Designing an antibody against an archaeal small nuclear ribonucleoprotein

The surface covered on this archaeal small nuclear ribonucleoprotein is made of several strands and a neighboring loop, where hydrophobic side chains lie among charged ones and glycines leave the backbone accessible. The binder is an antibody Fv, numbered sequentially along each chain. All structures here are models, and every effect on binding is predicted by evaluating them, not measured.

Target: MALRPFDLIHKSLNRVVTVKMKNGASFTGRMLSYDENLNLFLEDARELEVGGREFKSLVLKGGNIVCISPVE

Starting antibody: VH: QVQLQQSGAELARPGASVKLSCKATGYSFKYSFIQWVKQRPGQGMEWIGAIYPLFDIIRYTQKFKGKATLTADKSSSTAFMQLRSLASEDSAVYYCARLAVGPGGDKIDYWGQGTTLTVSS VL: QAVVTQESALTTSPGETVTLTCRSSTGAVTTSNHPNWVQEKPDHLFTGLIGGTSNRIPGVPARFSGSLIGDKAALTITGAQTEDEAIYFCALRHDSRYVFGGGTKLTVL

Computed backbone of the complex, before any changes:
Amino acid sequence: MALRPFDLIHKSLNRVVTVKMKNGASFTGRMLSYDENLNLFLEDARELEVGGREFKSLVLKGGNIVCISPVE
Amino acid sequence: QVQLQQSGAELARPGASVKLSCKATGYSFKYSFIQWVKQRPGQGMEWIGAIYPLFDIIRYTQKFKGKATLTADKSSSTAFMQLRSLASEDSAVYYCARLAVGPGGDKIDYWGQGTTLTVSS
Amino acid sequence: QAVVTQESALTTSPGETVTLTCRSSTGAVTTSNHPNWVQEKPDHLFTGLIGGTSNRIPGVPARFSGSLIGDKAALTITGAQTEDEAIYFCALRHDSRYVFGGGTKLTVL
């Protein structure tokens, strides 16, 4: 299998992603862009928690990300 | 069209365990919470907990920690709740409901038909 | 441990505006409590009406609206109809959990 992580992330541009962070928090939002360090720019983002916080826009630092699950 | 189909009525003896199911159709199962609610006549509605299937994010009301165990099977789009050490106070109708997360706050939008559990005295 | 309180019963007439309230024992209800309103009709038919304080769930008639009034969450039915006779539950978020109120039995005469 030759799929690379960036290939899967790139296919998720303008789609909803779910992101797990090193501190245990998780987020969902529509991914507007990403950079070479996997910093993610999310729109209409939400903390994945019962009654979690909402963000019109949210930047997630790539160094704090454990995994990204693109919505197919 | 979103549907939550719950398993059939259960009759159990005190001390036993039961596992209730909630099969979801019509939406992407792993990307929404499924919550569980207990309703007894005259006792109102009690929130038991919720599970987010993609990452197994699970929350319980304190009363139900140790009583209820929530799981999800993403391949069958089915959420489960196991109730252990059954007693008469566990006799109730149990509902699953979708808790949609997103902009504008949580929405408890679609409900299953309920599963009646009777614990014989 | 939070207690969520609703009127036990309210009576209205067709065409009238009625407001149901939802109070928390822990303090004023805010948007961070994500107030939700759920309707129960006979034979355990549950339908979500409002989530996130004021967001009407798709398919819910426009006469249902949610808001914050003073320290409480509120469900307002503008122009009540006989079919609105039901039990209405509110649910408030507390510490990553939801707590349901005792429900309000709405009678439409």

At the start, both antibody chains surround the target loop from L48 to G51. Heavy CDR-H2 lies across the strands near target T18, CDR-H1 reaches target P70 and V71, and CDR-H3 meets target D44, R46 and E54. Each mutant is made from the running best and compared with it, beginning with this starting design.

1. Is predicted binding preserved, improved or reduced by heavy K107->L? Preserved. Neither side chain keeps steady contact with the target from this CDR-H3 position. Hydrogen bonds from heavy Y31, G102 and G104 disappear, and the contacts do not explain why that costs so little. The running best stays.

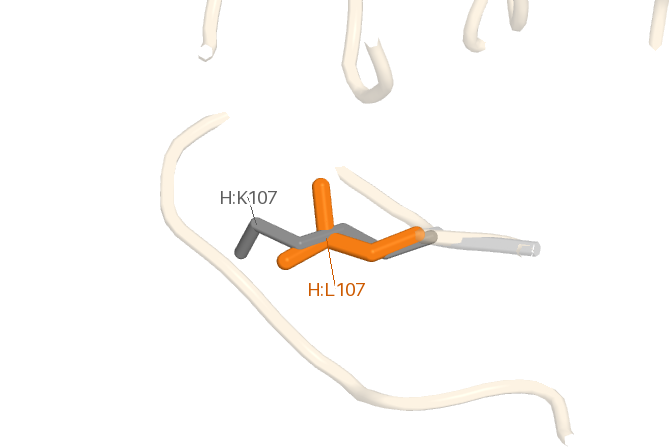
Heavy K107->L, with the old binder overlaid on the new pose and no target residue near enough to draw; close-ups show old side chains in gray, new ones in orange and target residues in blue. The close-ups each come from a single predicted structure, whose polar contacts are dashed; the discussion ignores those that don't recur across predictions.

2. What is the net effect of heavy F55->N? A predicted loss in binding. In CDR-H2, the phenylalanine lies against target T18, K20, S26, L48 and C67, whereas the mutant has no reliable pose. A small polar amide probably cannot replace a broad ring covering this patch. The swap is dropped.

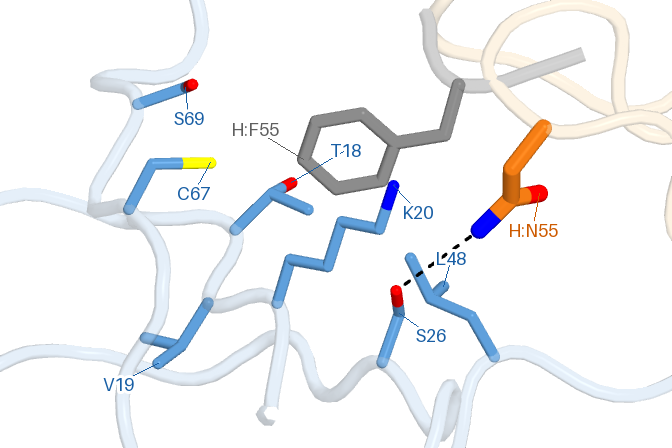
Heavy F55->N beside target T18, V19, K20, S26, L48, C67 and S69.

3. Do heavy F33->L, Y52->L and L54->M together raise predicted binding? They don't; they lower it. Heavy F33 in CDR-H1 rests on target L48, E49 and V50, while in CDR-H2, Y52 touches target L48 and L54 touches target T18. The mutant cannot be placed with confidence. Hydrophobicity without the rings' shape may be insufficient, but no single swap can be blamed, and none is kept.

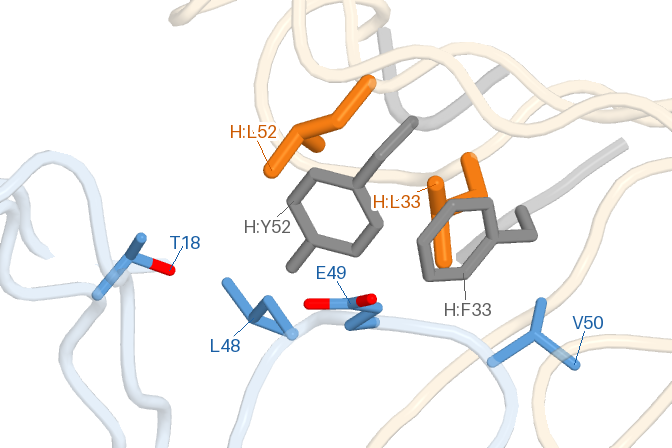
Heavy F33->L and Y52->L near target T18, L48, E49 and V50.

4. How does predicted binding fare with heavy A50->R, heavy F55->N and light H34->L? It is reduced. Heavy A50 in CDR-H2 only grazes target V50, and light H34 in CDR-L1 sits against target G51. The new pose is uncertain. Arginine might crowd the loop, but F55->N is already unfavorable alone, so we learn little about its companions. All are discarded.

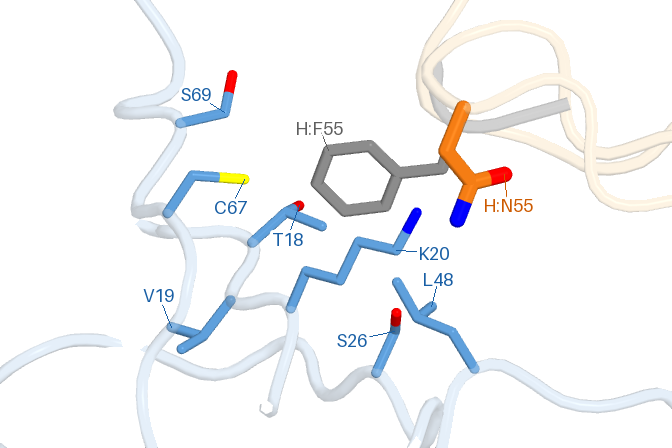
Heavy F55->N, overlaid on the earlier pose, near target T18, K20, S26, L48 and C67.

5. What is the net effect of heavy Y52->R, L54->F and G104->S? A net loss in modelled binding. The original residues touch target L48, touch target T18 and make a backbone hydrogen bond to target E54, respectively. No dependable pose emerges. Added charge, added bulk or a less flexible CDR-H3 could each be responsible, and the running best stays.

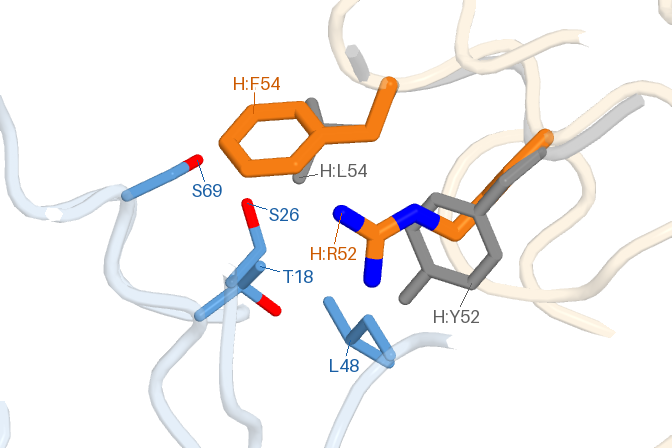
Heavy Y52->R and L54->F, overlaid on the earlier pose, near target T18, S26, L48 and S69.

6. Does heavy K30->M raise predicted binding? It doesn't; binding is about flat. This CDR-H1 position has no lasting target contact with either residue, which probably explains why removing its charge matters little. The swap is not kept.

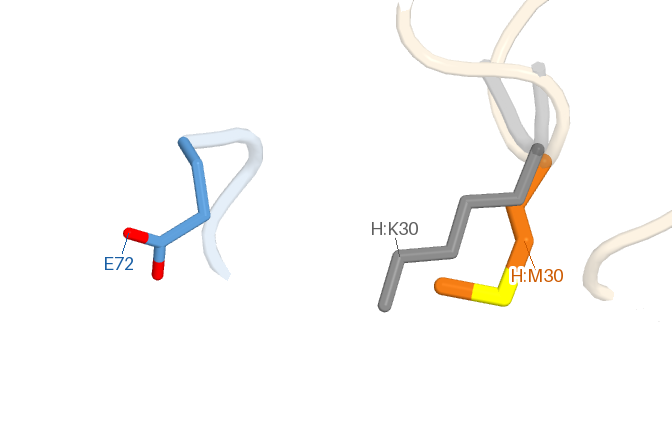
Heavy K30->M with target E72.

7. Is predicted binding preserved, improved or reduced following heavy F33->Y, F55->Y and G102->A? Reduced. The phenylalanines cover the target's L48 loop and adjacent strands, and heavy G102 bonds through its backbone to target R46. The mutant's placement is unclear. Even an added hydroxyl may be awkward in close packing, though these swaps cannot be judged separately. None goes forward.

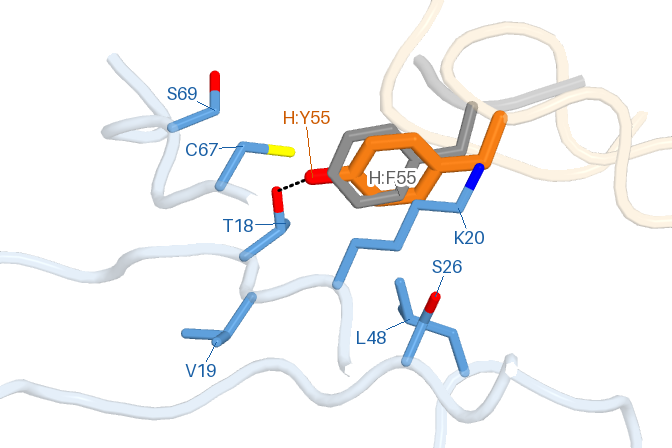
Heavy F55->Y among target T18, V19, K20, S26, L48, C67 and S69.

8. What is the net effect of light R97->Q? Essentially none is predicted. In CDR-L3, both arginine and glutamine merely brush target V50, so the positive charge seems to contribute little. The running best is unchanged.

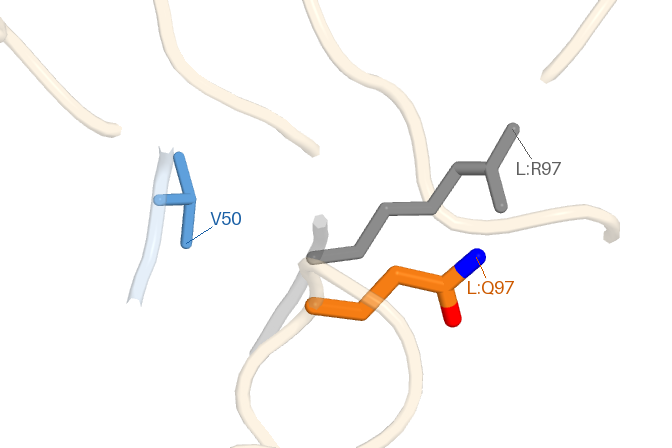
Light R97->Q beside target V50.

9. Do heavy Y31->H, heavy L54->E and light R97->T raise predicted binding? They do, by a large margin. Heavy H31 keeps tyrosine's contact with target V71 and its hydrogen bond to the P70 backbone, and adds a hydrogen bond to target S69. Heavy E54 trades leucine's contact with target T18 for packing and hydrogen bonding at S69. Light T97 still only skims target V50. Giving the serine hydroxyl polar partners is a plausible explanation, although no swap is tested alone. This mutant becomes the running best.

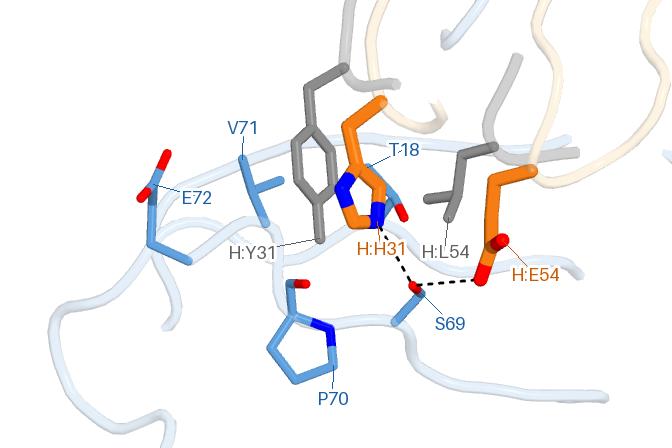
Heavy Y31->H and L54->E near target T18, S69, P70, V71 and E72.

10. What happens to predicted binding with heavy Y52->R alone? It is greatly reduced. Tyrosine rests on target L48, and with arginine the model finds no convincing pose. A flexible, charged side chain is probably a poor cover for that leucine, which may also account for the loss in mutant 5. Tyrosine stays.

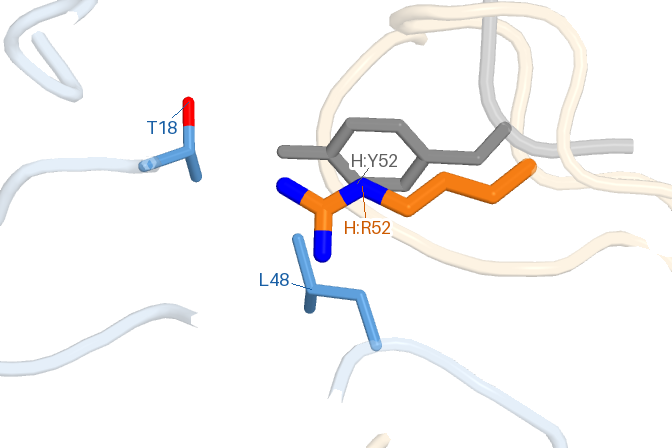
Heavy Y52->R near target T18 and L48.

11. What is the net effect of heavy F33->H? A large predicted loss. Histidine hydrogen-bonds to the backbone of target L48 but gives up phenylalanine's packing on L48, E49 and V50. Elsewhere, heavy G104 and G105 lose their bonds to target E54, heavy E54 stops packing on target S69, and light R93 approaches the like-charged target R46. New contacts from heavy I57 to target E49 and light H34 to target E54 evidently do not compensate. The nonpolar ring seems to seat the whole loop, and it is retained.

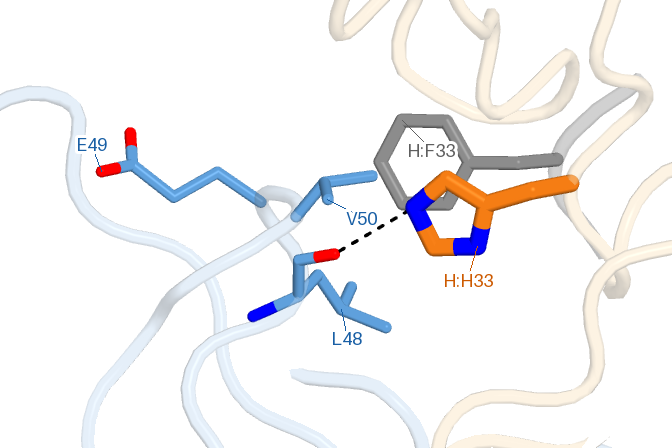
Heavy F33->H against target L48, E49 and V50.

12. Does heavy P103->F raise predicted binding? It does. Proline in CDR-H3 touches only target D44, while phenylalanine also reaches target E54 and K56. Charged side chains have hydrocarbon stems on which a ring can rest, and that wider coverage probably outweighs the loss of heavy H31's bond to the target P70 backbone. This is the new running best.

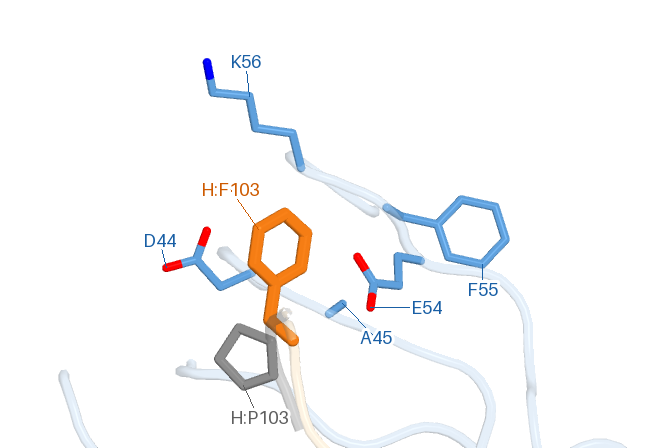
Heavy P103->F near target D44, A45, E54, F55 and K56.

13. Is predicted binding preserved, improved or reduced by light R93->V? Improved. In CDR-L3, valine still packs on target G51 but lacks arginine's hydrogen bond to its backbone. Light H34 now bonds to the backbones of target G51 and G52, and light S96 gains packing on target E49. The compact side chain may let the target loop settle closer to the light chain. The swap is carried forward.

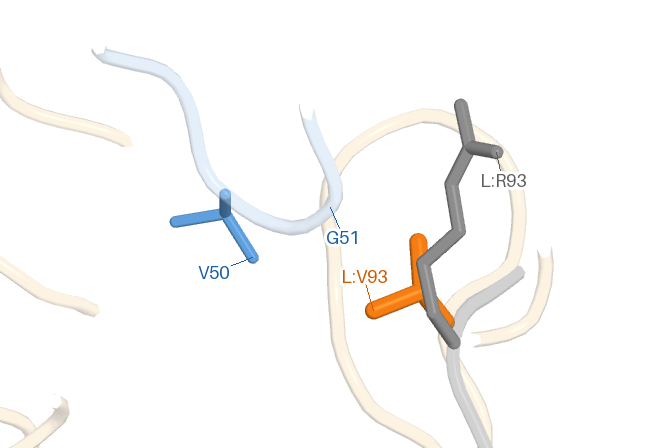
Light R93->V beside target V50 and G51.

14. What is the net effect of heavy H31->I? A net loss in computed binding. Isoleucine keeps the contact with target V71 but cannot hydrogen-bond to target S69. Heavy E54 also loses its hold on S69, and heavy F55 loses contact with target V19. Histidine appears to support its neighbors as well as making its own bond, and it stays.

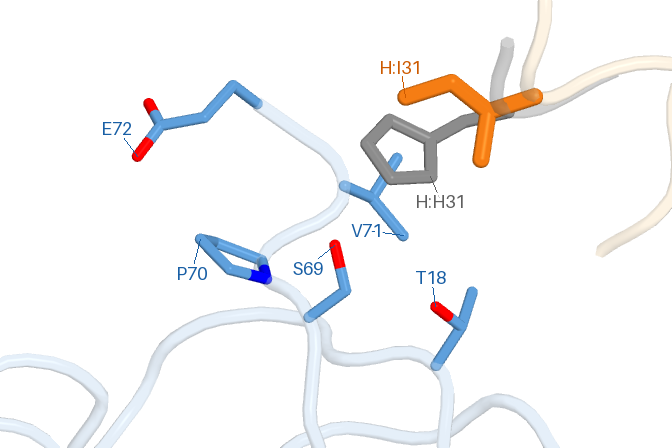
Heavy H31->I near target T18, S69, P70, V71 and E72.

15. Does heavy G102->I raise predicted binding? It doesn't; binding is roughly level. The hydrogen bond to target R46 survives, as it comes from the backbone. Heavy F103 gains contact with target F55, but heavy F33 loses target E49 and V50, and light S96 loses its bond to target E49. These shifts may cancel, and the swap is not adopted.

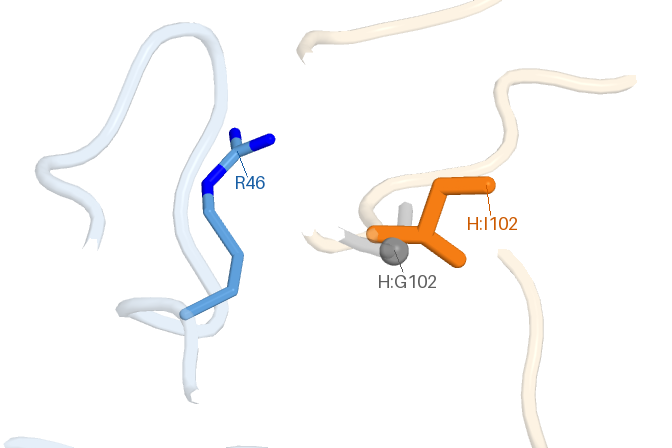
Heavy G102->I beside target R46.

The overall best is mutant 13, which carries heavy Y31->H, L54->E and P103->F with light R93->V and R97->T. Its modelled interface is confident, and it is predicted to bind far better than the starting design.

Final antibody: VH: QVQLQQSGAELARPGASVKLSCKATGYSFKHSFIQWVKQRPGQGMEWIGAIYPEFDIIRYTQKFKGKATLTADKSSSTAFMQLRSLASEDSAVYYCARLAVGFGGDKIDYWGQGTTLTVSS VL: QAVVTQESALTTSPGETVTLTCRSSTGAVTTSNHPNWVQEKPDHLFTGLIGGTSNRIPGVPARFSGSLIGDKAALTITGAQTEDEAIYFCALVHDSTYVFGGGTKLTVL

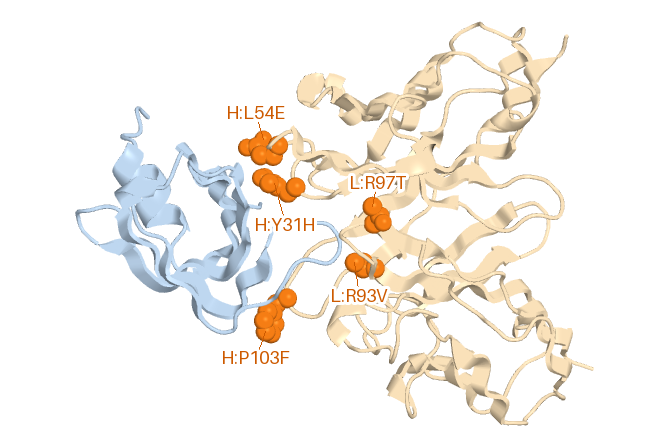
The final complex, with the target in pale blue, the binder in pale orange and the side chains that differ from the start as orange spheres.

What does this target want from a binder? The predictions favor aromatic rings around target L48, V50 and the adjacent strands, supplied by heavy F33, Y52 and F55. They favor polar partners for target S69, here heavy H31 and E54, a broad ring at heavy 103 over target D44, E54 and K56, and a compact side chain at light 93 beside target G51.

The final model also uses salt bridges from heavy R59 to target E49 and from heavy D106 to target R46, and packs heavy W47, heavy L99 and light Y98 on target V50, though no mutant tests those positions. The swaps tried alone at heavy 30, 102 and 107 and light 97 make little predicted difference. The predictions argue against histidine at heavy 33, arginine at heavy 52, asparagine at heavy 55 and isoleucine at heavy 31: keep the hydrophobic patch covered and the target's S69 hydroxyl paired.